# Substitutions in a nanobody against a Parcubacteria nucleotidyl transferase domain

Target, a polymerase nucleotidyl transferase domain-containing protein from the Parcubacteria group: MSQLSKQDKNALDEFKKKLADSSKYDLPNLILFGSKARGNARKNSDLDLLIIFKKLTPQKRWLVSDLATEIFLEREIDISPHVYSKKEYEDFLKLQTPFTLSIKKEGITV

Starting nanobody: QVQLVESGGGLVQAGDSLRLSCAASGLTLSPNVMGWFRQAPGREREFVASIGRIAGYAYGTDSVKGRFAISRDNAKNTMYLQMNSLKPEDTAVYYCAAAQVTSSGSKVLYWGQGTQVTVSS

The predicted pose of the binder on its target:
Amino acid sequence: MSQLSKQDKNALDEFKKKLADSSKYDLPNLILFGSKARGNARKNSDLDLLIIFKKLTPQKRWLVSDLATEIFLEREIDISPHVYSKKEYEDFLKLQTPFTLSIKKEGITV
Amino acid sequence: QVQLVESGGGLVQAGDSLRLSCAASGLTLSPNVMGWFRQAPGREREFVASIGRIAGYAYGTDSVKGRFAISRDNAKNTMYLQMNSLKPEDTAVYYCAAAQVTSSGSKVLYWGQGTQVTVSS
């Protein structure tokens, strides 16, 4: 993982475990992006995560938001989730904006 | 103003049970997560358990797993901690906490004042 502290890694590992425990029938793909992925994070930068489900429901959005908030409560590490369905993500990438190109170049599957 | 009020603490003997409550007021929406922390004398505050808005979604630290059960009534913005098989090591001030995600995506924490739990041998 690029520029992740020990506390960041522990928070991310716990988030992944809890998400897997709650979503075992549709495990999402997780991609770290933003300054922590680029290696130019400032102190207290968020952990920016793309979270990609095969099929997205309001319940999955709520689960992700609640889990990120639980990690913040427990560890004071701020996971900033960006949730997509697989179709939405693929369509998003086709736009080829500077942002989507940076995800392709610098995104880290975690 | 947001307020979290703990109740249900007290003095009990080892092996007894207690039920803690935390009522949240002043929130327009249910908090994303509510949780319990505890602080024993001379120790750092430690996480005990938390519960999200989704039914059946709850987490607890290993030291209390199987003995404590957390639950939540979203309609009342109230959280409960059922503490069974209490041990002297559980003696601490228990704090309620709530976390909410704002419309901008920022996270805000709220803390209660604490309730004392004392478990004698």

The site was mostly helical, centred on target residues W62 to E74, with K18, S22, E76, D78 and I79 nearby. It mixed acidic side chains (D66, E70, E74) with hydrophobic ones (W62, L67, F72, L73).

All structures and outcomes here were computed predictions, untested by experiment. Each candidate was made from, and compared with, the baseline, the best design up to then. Substitutions refer to the nanobody, numbered sequentially rather than by an antibody scheme.

## V108T

V108T came out about level in the prediction. Neither side chain at this CDR3 position kept steady contact with the target, so the baseline stayed.

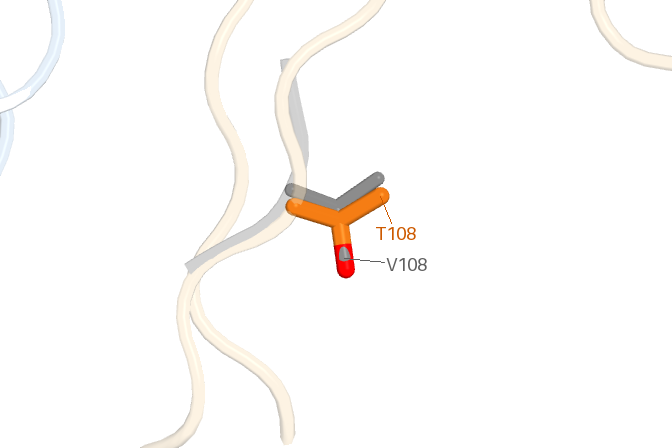
V108T, with no target residue close enough to draw; close-ups show old side chains in gray, new ones in orange and target residues in blue. Throughout, dashed lines are the polar contacts of just the one model drawn; a bond that most other predictions lack is treated as absent in the text.

## G52Y

G52Y fell far behind. This CDR2 glycine had grazed target D66, and with tyrosine the complex could not be modelled reliably. The ring may have been too bulky beside the helix.

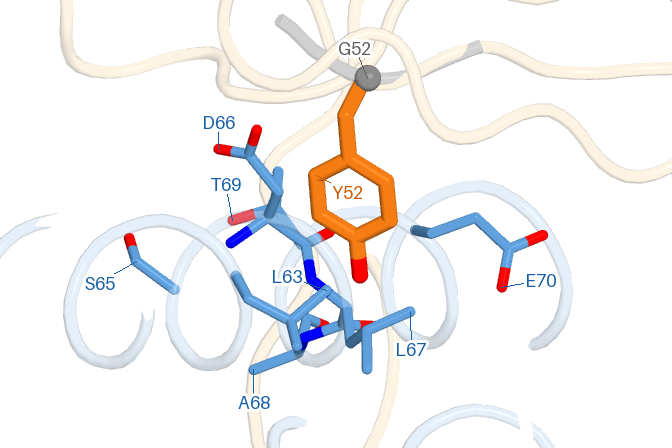
G52Y laid onto the earlier pose, with target D66, L67 and E70.

## K107I

K107I also came out far behind, with no dependable structure. The CDR3 lysine had lain against target A68, T69 and F72, formed a salt bridge with D78 and hydrogen-bonded to the I79 backbone. Short, branched isoleucine presumably lacked the reach and the polar tip.

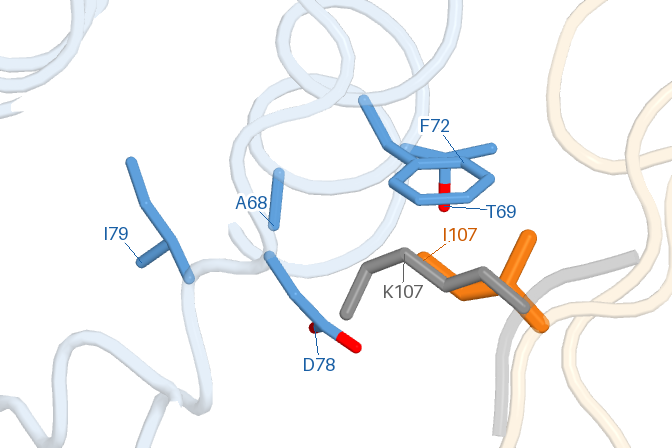
K107I with target A68, T69, F72, D78 and I79.

## R53M + A97Y

The prediction put R53M + A97Y far behind. In CDR2, methionine could not keep arginine's salt bridge to target D66, while in CDR3 a large ring replaced an alanine that brushed target L73. Placement became uncertain, and either substitution could have been responsible.

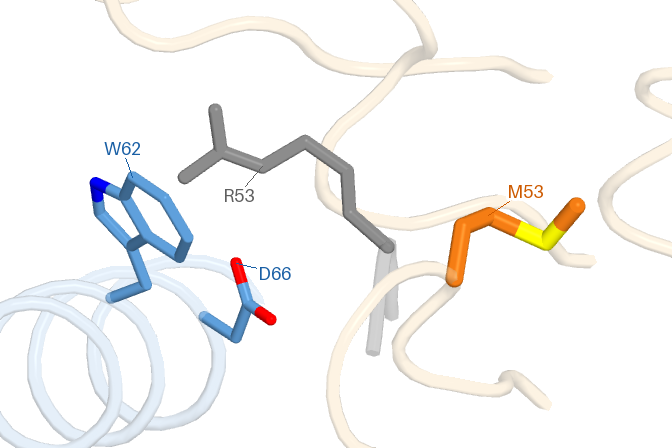
R53M with target W62 and D66.

## Y59D

Y59D left the standing unchanged and was not kept. The CDR2 tyrosine had no lasting target contact in this baseline. Aspartate formed a salt bridge with target K18 but approached the like charges of E14, E70 and E74, so attraction and repulsion may have cancelled.

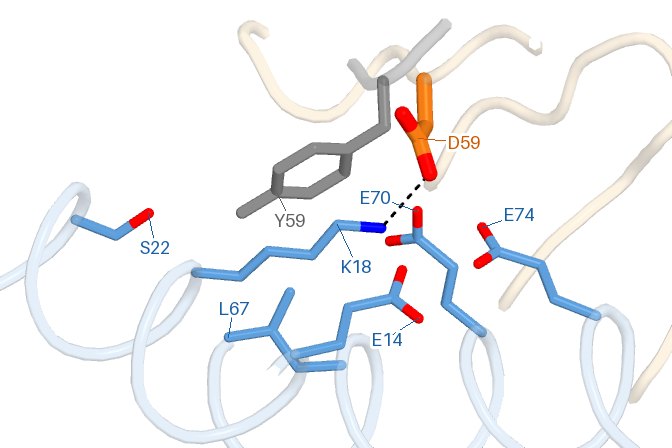
Y59D with target K18, E14, E70 and E74.

## I54F + Q100G

I54F + Q100G came out ahead and became the baseline. In CDR2, isoleucine had rested against target W62. Phenylalanine kept that contact and added D66, to which its backbone also hydrogen-bonded. CDR3 position 100 only skimmed target T69, before and after. The broader ring was a plausible cause, but neither substitution was tested alone.

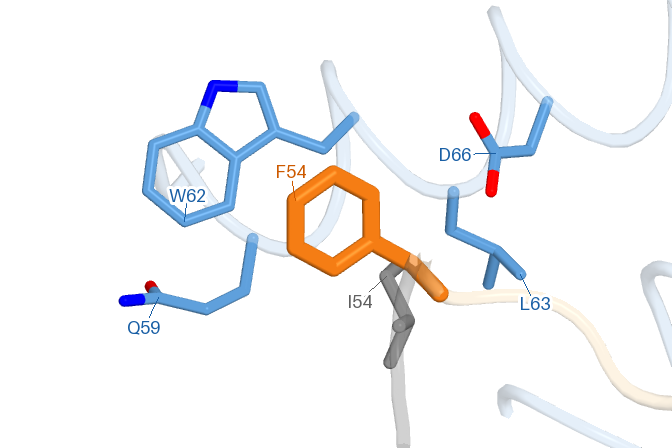
I54F with target W62, L63 and D66.

## F54Y + A55G

F54Y + A55G tied with the baseline and was set aside. Tyrosine preserved the packing against target W62 and D66, although both CDR2 positions lost their backbone hydrogen bonds to D66. Nanobody S50 gained a hydrogen bond to target E74, perhaps compensating.

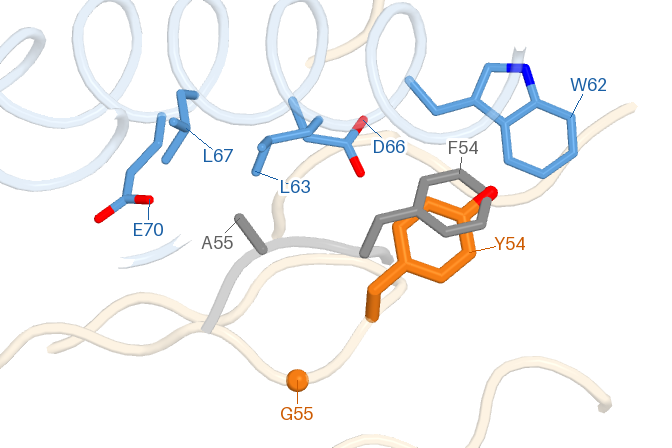
F54Y + A55G with target W62, L63 and D66.

## G52Y + G100H

G52Y + G100H finished far behind. Rings replaced glycines lying lightly against target D66 and T69, and no trustworthy arrangement emerged. G52Y alone had done the same earlier, so little could be concluded about histidine.

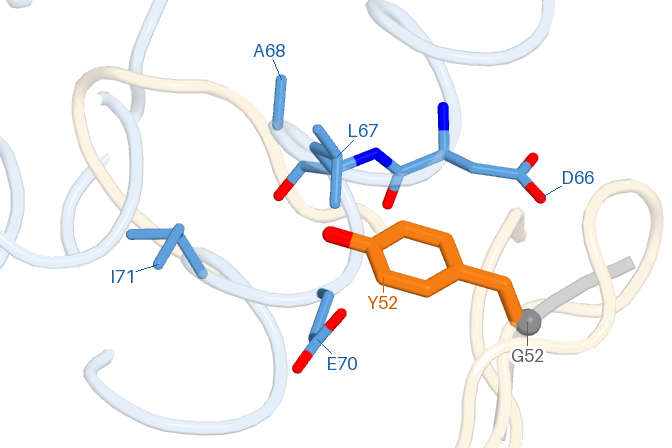
G52Y laid onto the earlier pose, with target D66, L67 and E70.

## R53T

R53T came out even, leaving arginine in place. In this baseline, position 53 held target D66 through a backbone hydrogen bond, which threonine retained. The positive charge therefore seemed dispensable here.

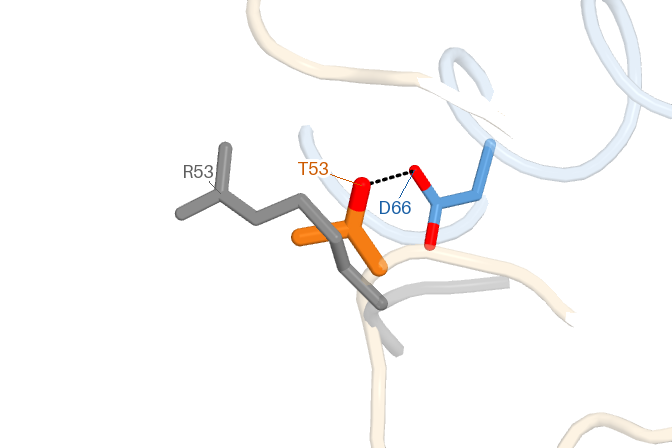
R53T with target D66.

## V33H

With V33H, the candidate dropped far behind. The CDR1 valine had nestled against target T69, E70 and L73. Larger, more polar histidine probably fitted that space poorly, though the model was too uncertain to show how.

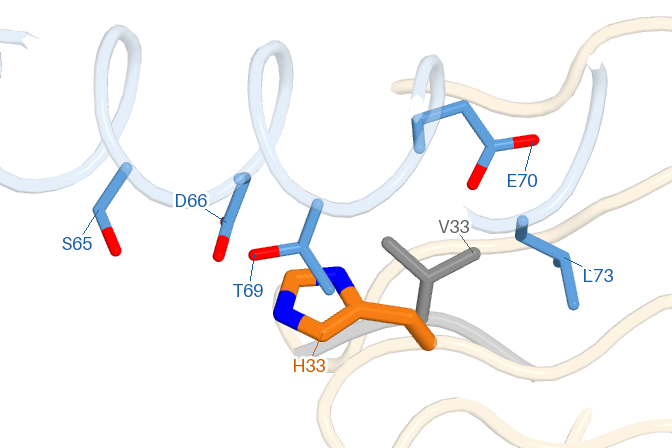
V33H with target T69, E70 and L73.

## P31N

P31N moved ahead in the prediction and was carried forward. Neither residue at this CDR1 position held the target directly. Elsewhere, nanobody R53 gained a hydrogen bond to target S65 and nanobody L109 reached target E76, while nanobody N32 lost target S65, D66 and T69. Removing proline may have let the loop resettle, but the contacts did not clearly explain the gain.

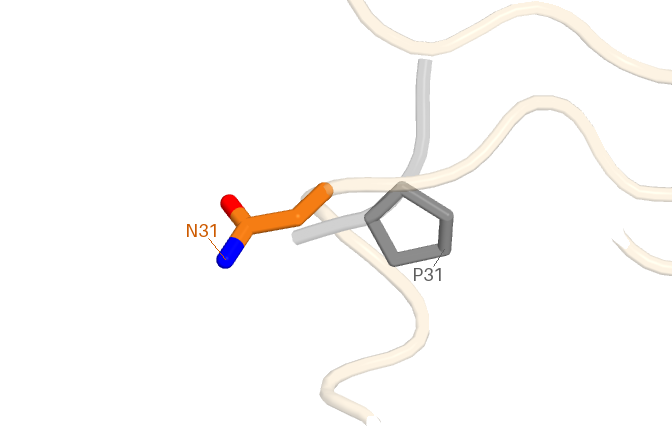
P31N, with no target residue near enough to draw.

## L109N

L109N landed far behind. The CDR3 leucine had sat against target L73 and E76, whereas asparagine met F72 and L73. A polar amide probably suited these hydrophobic neighbours poorly. Nanobody Y59, which by then touched target L67 and E70, also lost both contacts.

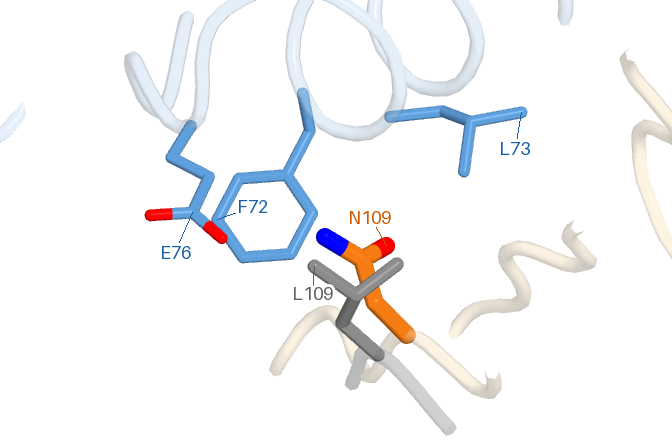
L109N with target F72, L73 and E76.

## G52L

G52L came out ahead, giving a new baseline. Where glycine had only grazed target D66, leucine pressed against D66, the hydrophobic L67 and E70. Together with G52Y, this suggested a gap that a medium aliphatic side chain could fill but a rigid tyrosine ring could not fit.

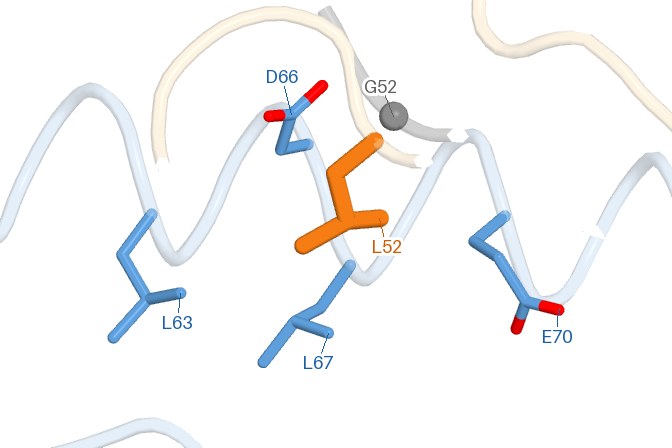
G52L with target D66, L67 and E70.

## K107Y + V108T

The prediction placed K107Y + V108T level with the baseline, which stayed. Tyrosine kept lysine's contacts with target A68, T69 and F72 and the hydrogen bond to the I79 backbone. It lay against D78 without a salt bridge. Position 108 remained at the edge of target F72.

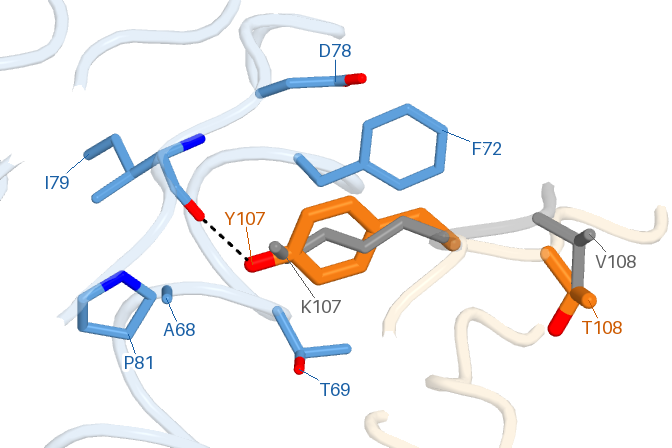
K107Y + V108T with target A68, T69, F72, D78 and I79.

## F54K + Y59D

F54K + Y59D trailed far behind. Lysine lost the contact with target W62 and the backbone hydrogen bond to D66. Aspartate traded tyrosine's packing against target K18, L67 and E70 for a K18 salt bridge beside three glutamates. Nanobody L52 also lost target L67. Y59D had been neutral before that tyrosine joined the interface, so the loss could not be assigned to F54K alone.

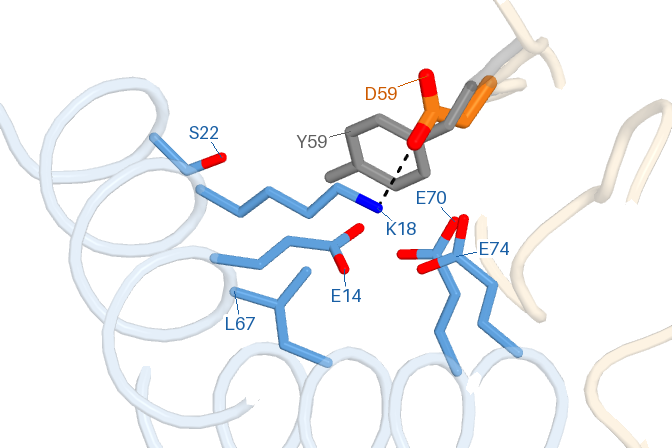
Y59D with target E14, K18, L67, E70 and E74.

## V108T

On this baseline, V108T again came out level and was not kept. Valine and threonine, similar in shape, both just brushed target F72.

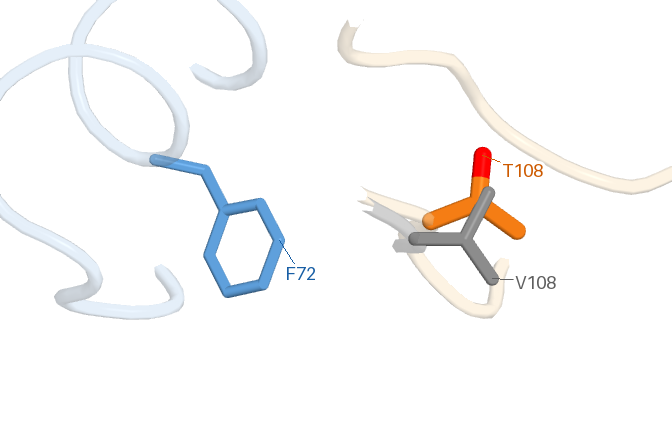
V108T with target F72.

## Y57I + G100V

Y57I + G100V finished neither ahead nor behind and was left aside. In CDR2, isoleucine loosened tyrosine's hold on target S22 and L63, while position 100 lost its faint contact with target T69. Both contacts appeared peripheral.

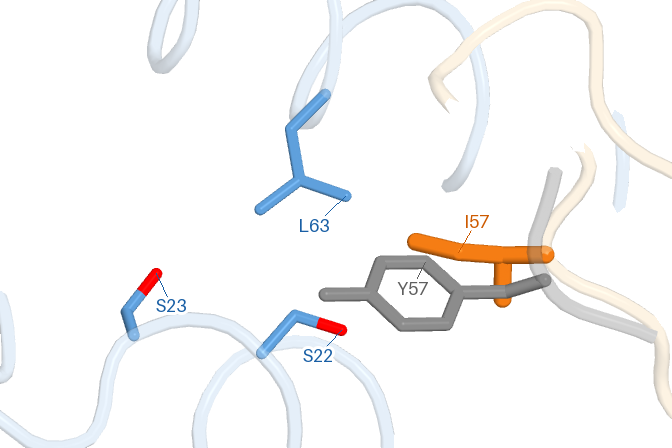
Y57I with target S22 and L63.

## K107Y

K107Y alone matched the baseline, so lysine remained. Tyrosine again spanned target A68, T69 and F72 and hydrogen-bonded to the I79 backbone. Set beside K107I, this suggested that length and a hydrogen bond donor mattered more than charge.

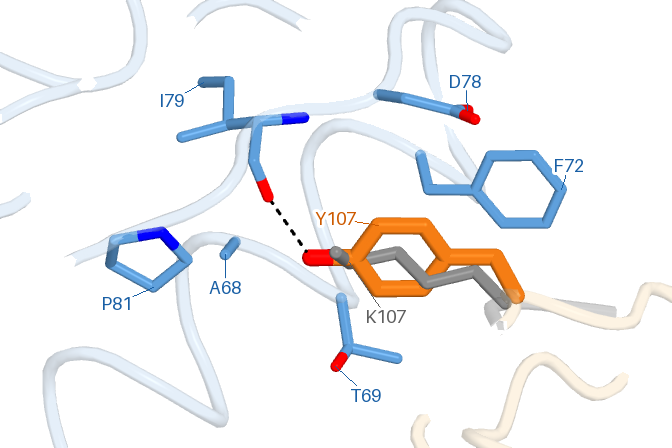
K107Y with target A68, T69, F72, D78 and I79.

## A98W

A98W came out far behind. Like the CDR3 alanine, tryptophan made only glancing contact with target L73, but surrounding contacts shifted. Nanobody V33 moved from target E70 to D66, nanobody A99 moved from target L73 to F72, and nanobody F54 lost its packing against D66. The bulky ring apparently disturbed its neighbours' fit.

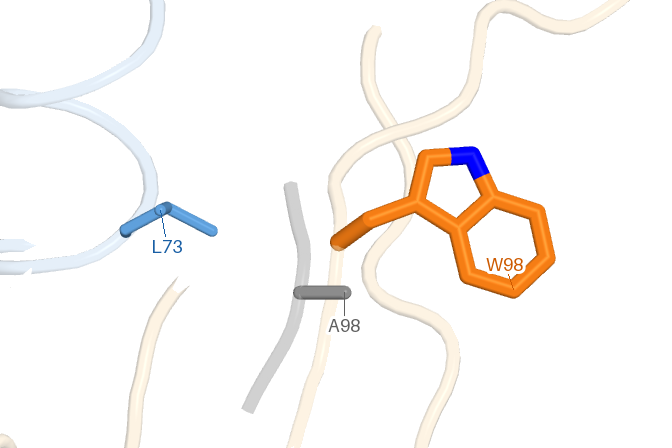
A98W with target L73.

## The final design

The best design carried P31N + G52L + I54F + Q100G. It came out far ahead of the start in the prediction, with a confidently modelled interface.

Final nanobody: QVQLVESGGGLVQAGDSLRLSCAASGLTLSNNVMGWFRQAPGREREFVASILRFAGYAYGTDSVKGRFAISRDNAKNTMYLQMNSLKPEDTAVYYCAAAGVTSSGSKVLYWGQGTQVTVSS

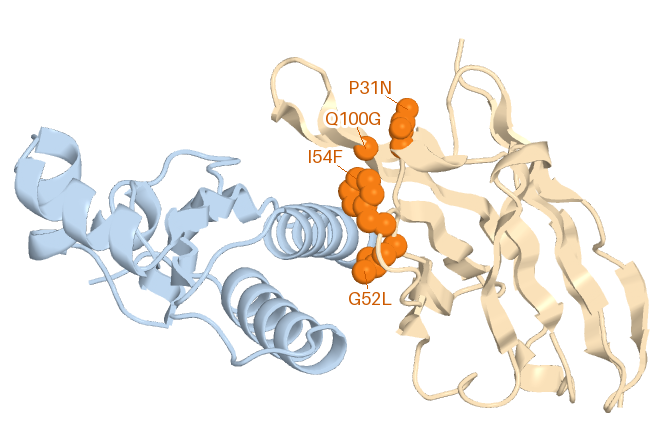
The final complex, with the target pale blue, the nanobody pale orange and side chains differing from the start as orange spheres.

## What this target wants from a binder

The predictions favored close hydrophobic packing along the target helix. In CDR2, that meant leucine at 52 against target D66, L67 and E70, and an aromatic ring at 54 against target W62. Target D66 also took backbone hydrogen bonds from nanobody positions 53 and 54. Nanobody R53 added a salt bridge in the final model, although threonine had been tolerated earlier. Nanobody S50 hydrogen-bonded to target E70, and nanobody Y59 covered target K18, L67 and E70.

Further along, the models favored compact valine at 33 and hydrophobic leucine at 109, with framework F37 and F47 and CDR3 A99 helping to enclose target L73. Position 107 did best with a long side chain able to hydrogen-bond to the target's I79 backbone, either lysine or tyrosine. Positions 57, 100 and 108 appeared more forgiving.

The predictions disfavored tyrosine at 52, histidine at 33, tryptophan at 98, isoleucine at 107 and asparagine at 109. New charges at 54 and 59 fared poorly together, and none of the improvements came from a substitution that introduced a charge.